The target is a CsbD-like domain-containing protein from Ramlibacter: MDQVQQLQRWGAAHGAARDAERQAALEGGDVRKKLQQQARALREQADRMHAEIYGQIGRRAELRPSA

The starting binder is an antibody Fv: VH: QVQLQESGPGLVKPSETLSLTCTVSGGSTQPVFTLWGWIRQPPGKGLEWIGSIPQYGSAYYNPSLKSRVTISVDTSKNQFSLKMNSMTAADTAVYYCAREGYSPGPSNYQSIIVIFDYWGQGTLVTVSS VL: QSALTQPPSVSGAPGQRVAISCTGSSANIGGGYYVHWYQQLPRTAPKLLIYGDSQRASGVPDRFSGSQSGTSASLVITGLQPEDEADYFCQSFDFSDKANVFGTGTKVTVL

This is the structural model for those sequences.
């Protein structure tokens, strides 16, 4: 997977986490707690994706096999 | 055009905490594909990366400084900040904030380059009794 | 020791060619990480000069060129001008430290 695609996937994962955080903030009680748990999981996933990208940014990628 | 400006105290006592803020103008701290960095330069010496924070997510730190450094972003004020605990005379330096821009690689469209493409003017921080 | 190695200084007369080496290791330049170069004029902030080994930043004259091979990179200034008198730093990423790493810096003196 090329680095541009990895960065785009992170952007989408970040957006999903941000949307879940906003939805949780609109609720209360047990619904809010459930949504906060889901939002935390999405945030952790997005952070892992960026950390993997950061260790490889600025590295020459191998050429793709013939398209 | 993006402009960055450091602000904070120029004098810090030993063992105290440095707190610096970088204000971003002509742009936003909200671009999806950007990191915000802090770099320092002791007088007459070279550059040392302190850390960088992506617009969203956790900061990355120079391992030699990680135990006493915190970087954060305040998107509502178009600012990002540096806190550095337990300052000593060895920490006397010019402190720069900078933008780390993402760009496609020059010879391989599948790679990403991250470069410090905009720098603040720097602020001298002296650690003295 | 996580700095990239550069000569402390180089000098040349106006119009001459100077070259600045930047030597790293397999953990950074030799590991496939791009090299970037910054110019720091006296009492100013660094400014991006060359990125991605050889690409000139906007407004940089073509007398500045960069190259990379193996664990090393080089910045070449041809047609040396008085305004080129500055400190020059290379920069890459070190995989072992997961850290940005700058070179030790080279002062260019125009005679």
């Amino acid at each position: 997977m090329d680095q541009v695609q990895q960065l785009q996937r992170w952007g989408a994962a970040h957006g999903a986490a941000r949307d879940a955080e906003r939805q949780a903030a609109l609720e209360g009680g047990d619904v809010r707690k459930k949504l906060q748990q889901q939002a935390r999981a999405l945030r952790e996933q997005a952070d892992r994706m960026h950390a993997e990208i950061y260790g490889q940014i600025g590295r020459r990628a191998e050429l793709r096999p013939s398209a | 055009q993006v402009q960055l400006q450091e602000s904070g105290p120029g004098l810090v006592k030993p063992s105290e905490t440095l707190s610096l803020t970088c204000t971003v103008s002509g742009g936003s701290t909200q671009p999806v594909f950007t990191l915000w960095g802090w770099i320092r330069q002791p007088p007459g010496k070279g550059l040392e990366w302190i850390g960088s924070i992506p617009q969203y997510g956790s900061a990355y730190y120079n391992p030699s400084l990680k135990s006493r450094v915190t970087i954060s972003v305040d998107t509502s004020k178009n600012q990002f900040s540096l806190k550095m605990n337990s300052m000593t005379a060895a920490d006397t330096a010019v402190y720069y904030c900078a933008r780390e821009g993402y760009s496609p690689g020059p010879s391989n469209y599948q790679s990403i380059i991250v470069i410090f493409d905009y720098w603040g003017q720097g602020t001298l921080v002296t650690v003295s009794s | 020791q996580s700095a990239l190695t550069q000569p402390p200084s180089v000098s040349g007369a106006p119009g001459q060619r100077v070259a600045i080496s930047c030597t790293g290791s397999s953990a950074n330049i030799g590991g496939g990480y791009y090299v970037h170069w910054y110019q720091q004029l006296p009492r100013t902030a660094p400014k991006l000069l060359i990125y991605g080994d050889s690409q000139r930043a906007s407004g940089v004259p073509d007398r500045f060129s960069g190259s990379q091979s193996g664990t090393s990179a080089s910045l070449v200034i041809t047609g040396l001008q008085p305004e080129d008198e500055a400190d020059y730093f290379c920069q890459s990423f070190d995989f072992s430290d997961k850290a940005n790493v700058f070179g030790t810096g080279t002062k260019v003196t125009v005679l």

Binder residues carry HC (heavy chain) or LC (light chain), and unprefixed residues belong to the target. Numbering is sequential along each chain. The site combines a helical face, including Gln3, Leu7, Trp10 and His50, with a loop stretch from Tyr54 to Ala61. All structures and binding changes come from a model's assessment of each interface, not from experiments.

## Variant 1: HC P54H

Problem: What happens when histidine replaces a proline in CDR-H2?

Solution: Predicted binding is about the same, so the starting design stays. HC Pro54 rests against His50, whereas the histidine meets Trp10, and HC Tyr102 loses its hydrogen bond to His50. Gains and losses may cancel.

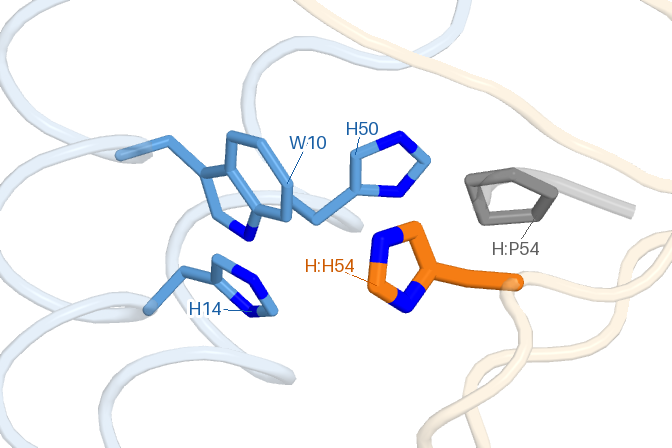
HC P54H beside Trp10, His14 and His50, with the old side chain gray, the new one orange and target residues blue. The close-ups each come from a single predicted structure, whose polar contacts are dashed; some don't hold up in repeat predictions, and the text doesn't count them.

## Variant 2: HC V114G

Problem: What does removing this CDR-H3 side chain do?

Solution: It weakens predicted binding. HC Val114 lies against Ile57, and glycine has nothing to replace that hydrophobic contact. This is the likely cause, though the variant cannot be placed reliably on the target.

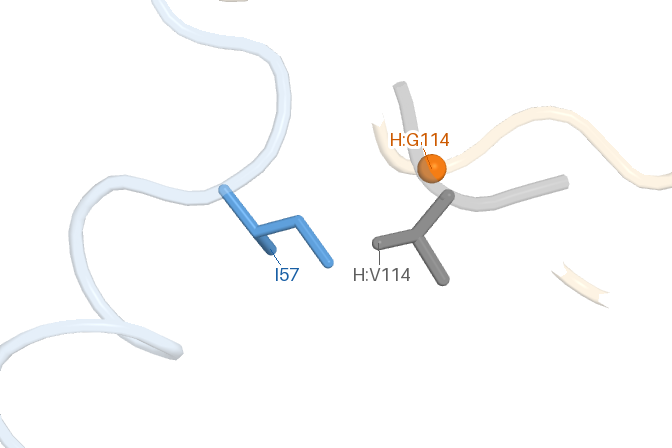
HC V114G beside Ile57.

## Variant 3: HC Q110G

Problem: How does glycine fare in place of a CDR-H3 glutamine?

Solution: Predicted binding is stronger, and this becomes the best design so far. Contact with Asp2 disappears, but the backbone hydrogen bond with Gln3 survives. The main chain seems to do the useful work, and glycine may let it settle more easily.

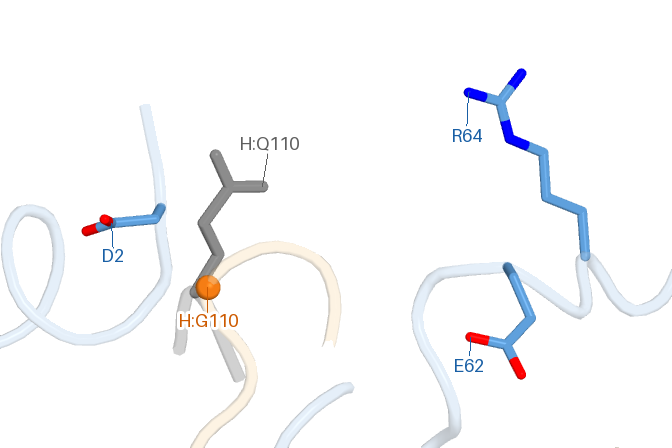
HC Q110G with Asp2, Glu62 and Arg64.

## Variant 4: HC S52Y

Problem: What follows when a small CDR-H2 serine becomes tyrosine?

Solution: Weaker binding is predicted. The serine only grazes Tyr54, while the new ring packs against it. However, HC Leu35 loses its contact with Tyr54, and LC Asn100 its hydrogen bond to it, suggesting that the added bulk displaces existing partners.

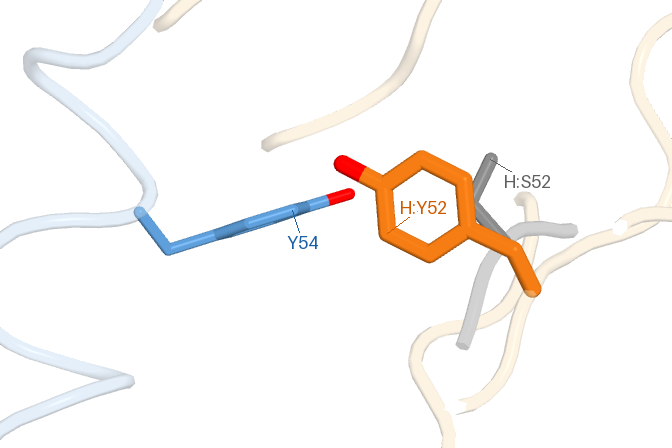
HC S52Y beside Tyr54.

## Variant 5: LC D53S

Problem: What is the effect of removing a negative charge from CDR-L2?

Solution: Predicted binding hardly moves, and the mutation is not kept. LC Asp53 forms a salt bridge with Arg60, while serine finds no lasting partner. New contacts from HC Phe33 to His50, Ile53 and Ile57 may compensate, or the bridge may contribute little.

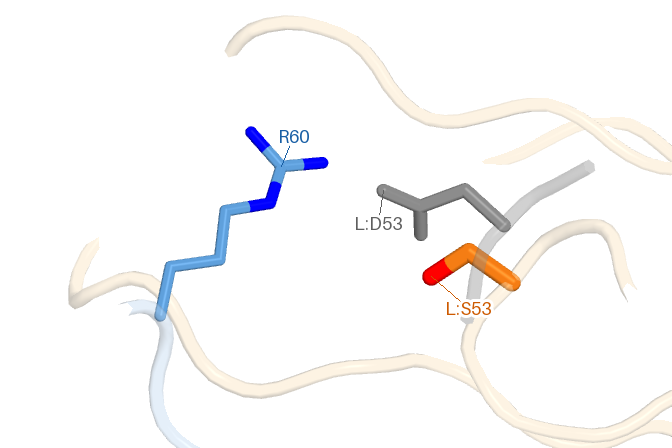
LC D53S beside Arg60.

## Variant 6: HC P31D/LC G31I/LC G32S

Problem: What if CDR-H1 gains an aspartate while two CDR-L1 glycines gain side chains?

Solution: The combination is predicted to bind more weakly. HC position 31 has no stable contact before or after. LC Ile31 loses the glycine's faint touch on Arg59, and LC Ser32 keeps the backbone pairing with Arg60 but drops another hydrogen bond to it. The glycines may help shape this loop, but no mutation is isolated.

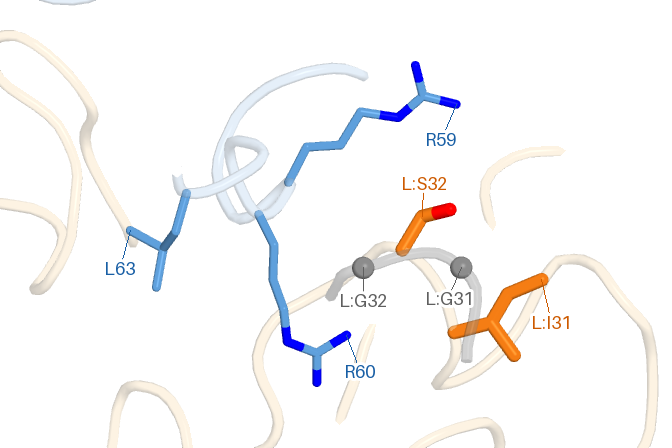
LC G31I/LC G32S with Arg59, Arg60 and Leu63.

## Variant 7: HC Y60A

Problem: How does trimming a CDR-H2 tyrosine to alanine play out?

Solution: Predicted binding is far weaker. HC Tyr60 lies across His50, Ala51 and Tyr54, hydrogen bonding to His50 and the Ala51 backbone. A methyl group presumably cannot replace either ring or hydroxyl, although the variant's own contacts are too uncertain to read.

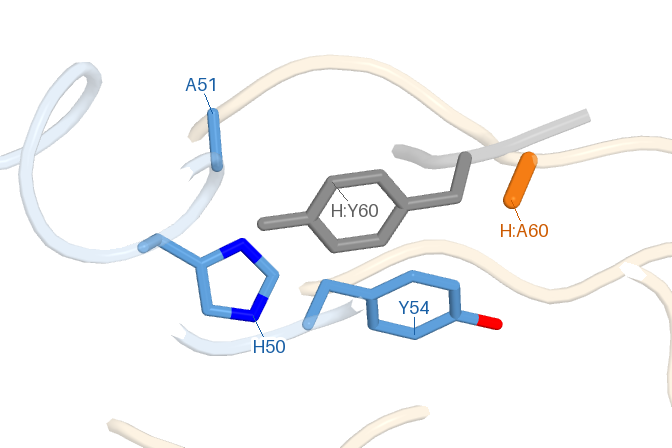
HC Y60A with His50, Ala51 and Tyr54.

## Variant 8: LC Y33F

Problem: What changes when a CDR-L1 tyrosine loses its hydroxyl?

Solution: Predicted binding holds level, and tyrosine stays. Phenylalanine gives up the hydrogen bond to the Gly55 backbone and the contact with Gly58, yet still leans on Arg59. The hydroxyl appears dispensable.

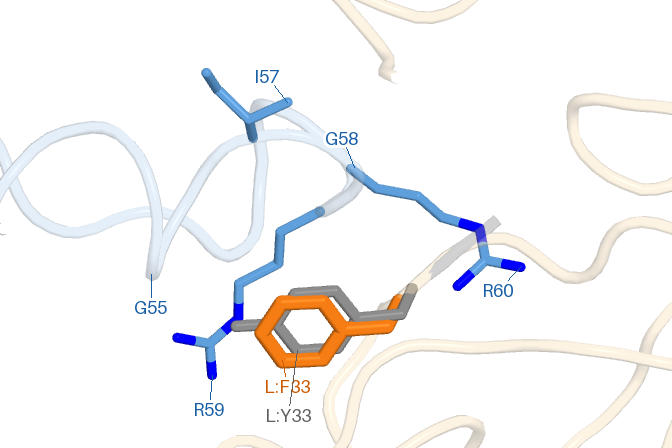
LC Y33F with Gly55, Gly58 and Arg59.

## Variant 9: HC Y60K/HC G110S/LC Y33T

Problem: How do lysine in CDR-H2, serine in CDR-H3 and threonine in CDR-L1 act together?

Solution: They weaken predicted binding, and no dependable arrangement of the complex emerges. The mutations remove the rings that meet His50 and Arg59, and replace the glycine paired with Gln3. Lost aromatic packing is a plausible cause, but the effects cannot be separated.

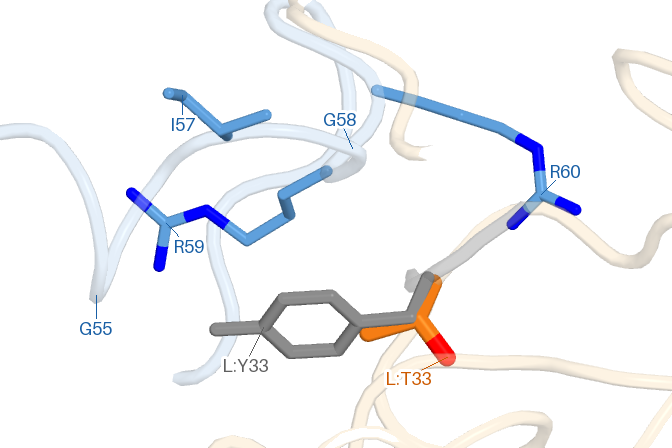
LC Y33T, laid onto the earlier design's pose, with Gly55, Gly58 and Arg59.

## Variant 10: LC Y33Q

Problem: How does glutamine compare with this CDR-L1 tyrosine?

Solution: It gives much weaker predicted binding, with no trustworthy placement on the target. Glutamine can form hydrogen bonds but lacks the flat ring that lies on Gly58 and Arg59. Since phenylalanine is tolerated, the ring probably matters more than polarity.

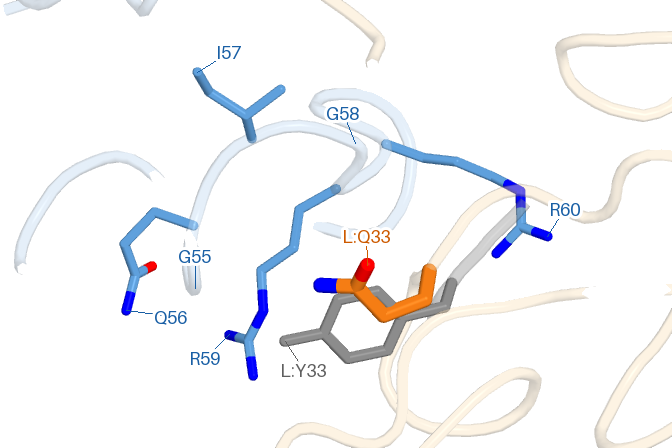
LC Y33Q with the target loop from Gly55 to Arg60.

## Variant 11: HC I112L

Problem: What comes of swapping isoleucine for leucine in CDR-H3?

Solution: Predicted binding is far stronger, making this the best design so far. Leucine retains the contacts with Gln3 and Val4, trades Leu7 for Ile57, and loses the backbone hydrogen bond with Gly58. HC Glu100 also meets Tyr54. Altered packing may help, but these exchanges do not explain so large a gain.

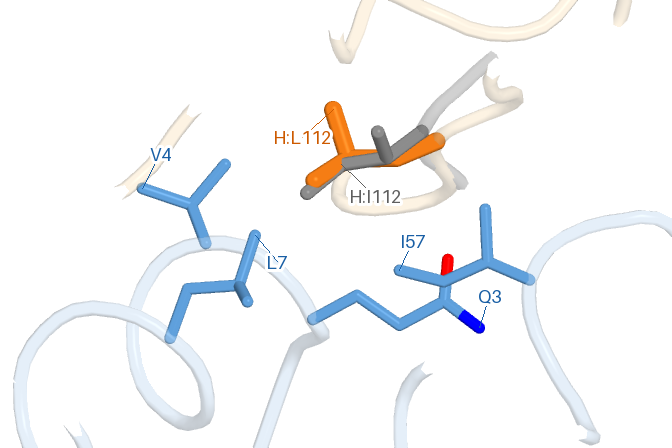
HC I112L with Gln3, Val4, Leu7 and Ile57.

## Variant 12: HC P54L

Problem: What does leucine do in place of the CDR-H2 proline?

Solution: It leaves predicted binding essentially unchanged and is not adopted. Both residues touch Trp10 and His50. Nearby, HC Phe33 shifts from Val4 to Trp10, while HC Tyr56 leaves Trp10 and bonds to Arg43 through its own backbone, apparently an even trade.

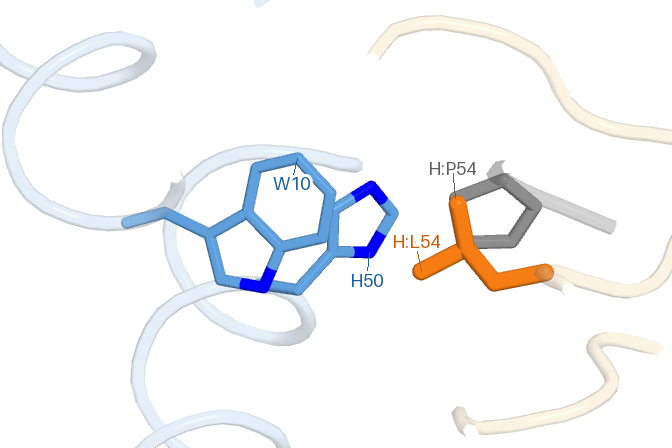
HC P54L with Trp10 and His50.

## Variant 13: HC V32I/HC P54L/HC L112I

Problem: What if that leucine joins a larger CDR-H1 residue and a return to isoleucine in CDR-H3?

Solution: Stronger binding is predicted, and all three mutations carry forward. HC Ile32 only brushes Trp10 and His14, where valine packed against Trp10. HC Leu54 keeps Trp10 and His50, and HC Ile112 regains Leu7 and the Gly58 bond while retaining Ile57. HC Tyr56 adds hydrogen bonds to Arg18 and Arg43. No single mutation can take credit, and the earlier preference for HC Leu112 may depend on context.

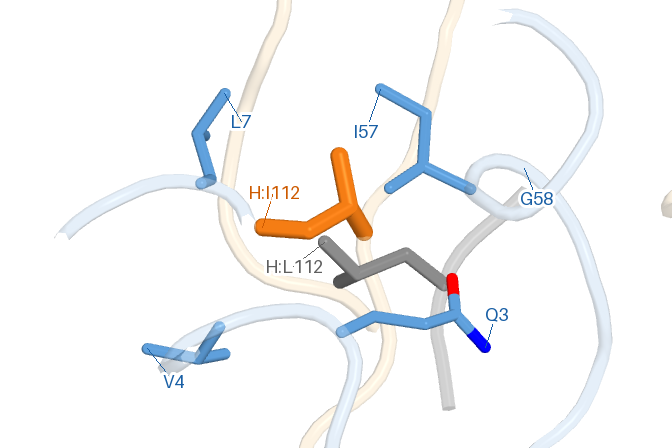
HC L112I with Gln3, Val4, Leu7, Ile57 and Gly58.

## Variant 14: HC I32V/HC S111Q/LC K98M

Problem: What results from restoring the CDR-H1 valine alongside glutamine in CDR-H3 and methionine in CDR-L3?

Solution: Predicted binding becomes far weaker. HC Val32 settles back on Trp10, and HC Gln111 extends the serine's Ala61 contact to Arg59 and Arg60. However, LC Met98 exchanges the lysine's hydrogen bond to the Ala51 backbone for contact with Gly55, and HC Tyr56 loses its Arg18 bond. These polar losses may outweigh the additions, though the responsible mutation is unknown.

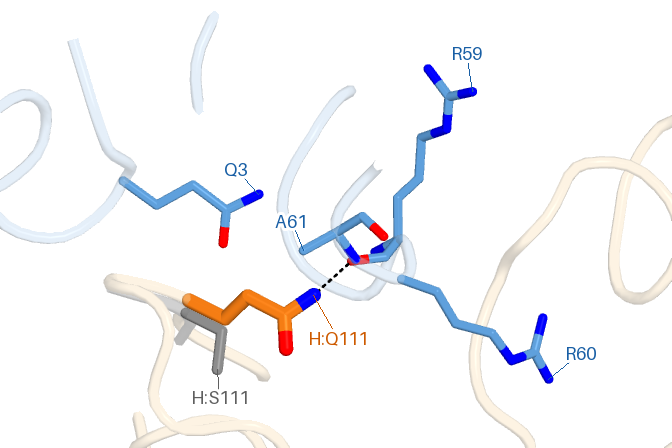
HC S111Q with Gln3, Arg59, Arg60 and Ala61.

## Variant 15: HC L54Y/HC S58A/LC N100D

Problem: How do tyrosine and alanine in CDR-H2 combine with aspartate in CDR-L3?

Solution: The prediction is much weaker binding. HC Tyr54 keeps the leucine's partners and adds a hydrogen bond to His50. HC Ala58 meets Trp10 instead of skimming Asp47, and LC Asp100 loses a marginal contact with target Tyr54. Meanwhile, HC Phe33 leaves Trp10 and HC Tyr56 leaves Arg18. Crowding or the new charge could be responsible.

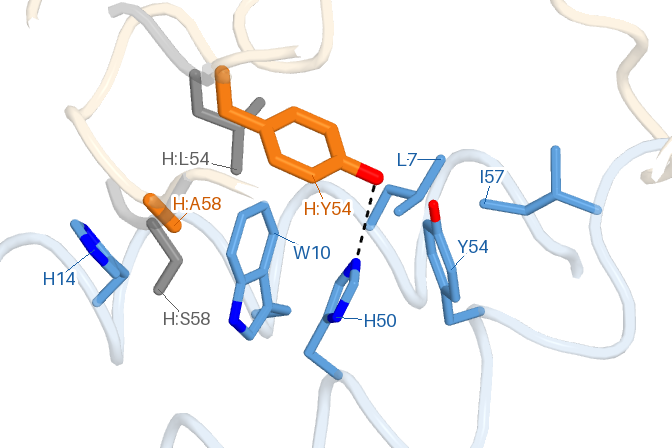
HC L54Y/HC S58A with Trp10, His14 and His50, the old binder laid onto the new pose.

## Variant 16: LC Y33P

Problem: What happens with proline in place of the CDR-L1 tyrosine?

Solution: Predicted binding weakens sharply. Proline still touches Arg59 and bonds through its backbone to Arg60, but loses Gly55. Elsewhere, HC Val114 parts from Ile57 and HC Tyr56 loses its Arg18 bond. The missing aromatic ring is again a likely cause, perhaps compounded by proline's rigidity.

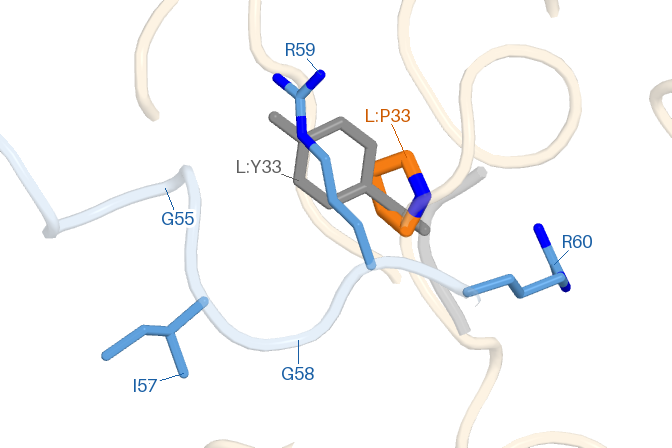
LC Y33P with Gly55, Ile57, Arg59 and Arg60.

## The final design and what the target wants

The best design overall is variant 13, which differs from the start by HC V32I/HC P54L/HC Q110G and has far stronger predicted binding, with a confidently modelled interface: VH: QVQLQESGPGLVKPSETLSLTCTVSGGSTQPIFTLWGWIRQPPGKGLEWIGSILQYGSAYYNPSLKSRVTISVDTSKNQFSLKMNSMTAADTAVYYCAREGYSPGPSNYGSIIVIFDYWGQGTLVTVSS VL: QSALTQPPSVSGAPGQRVAISCTGSSANIGGGYYVHWYQQLPRTAPKLLIYGDSQRASGVPDRFSGSQSGTSASLVITGLQPEDEADYFCQSFDFSDKANVFGTGTKVTVL

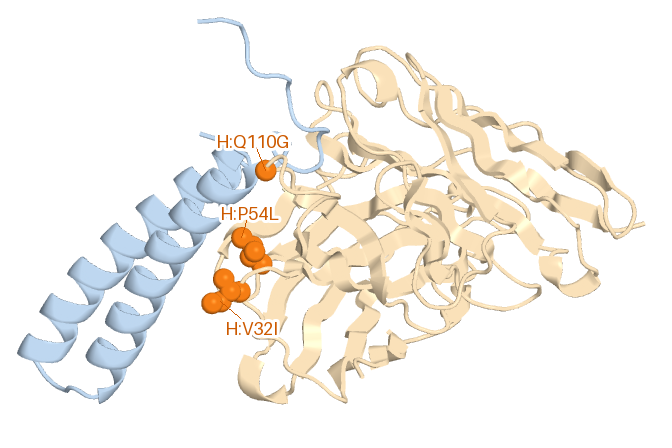
The final complex, with the target pale blue, the binder pale orange and side chains that differ from the start as orange spheres.

On the helical face, the predictions favor aromatic and hydrophobic side chains. HC Tyr60 against His50, Ala51 and Tyr54 has the clearest support, with HC Phe33, HC Tyr56 and HC Tyr102 supplying further contacts. HC Ile32 and HC Leu54 are favored as part of a combination. In CDR-H3, the predictions favor glycine at HC 110, isoleucine or leucine at HC 112 depending on context, and valine at HC 114 against Ile57.

Along the target loop, they favor an aromatic ring at LC 33 against Arg59, within a CDR-L1 whose backbone bonds to Gly58 and Arg60. That ring's hydroxyl and the LC Asp53 salt bridge appear optional.

The predictions argue against removing the rings at HC 60 or LC 33, stripping the side chain from HC 114, or placing a bulky residue at HC 52. Extra contacts offer no assurance of a gain when existing ones are displaced.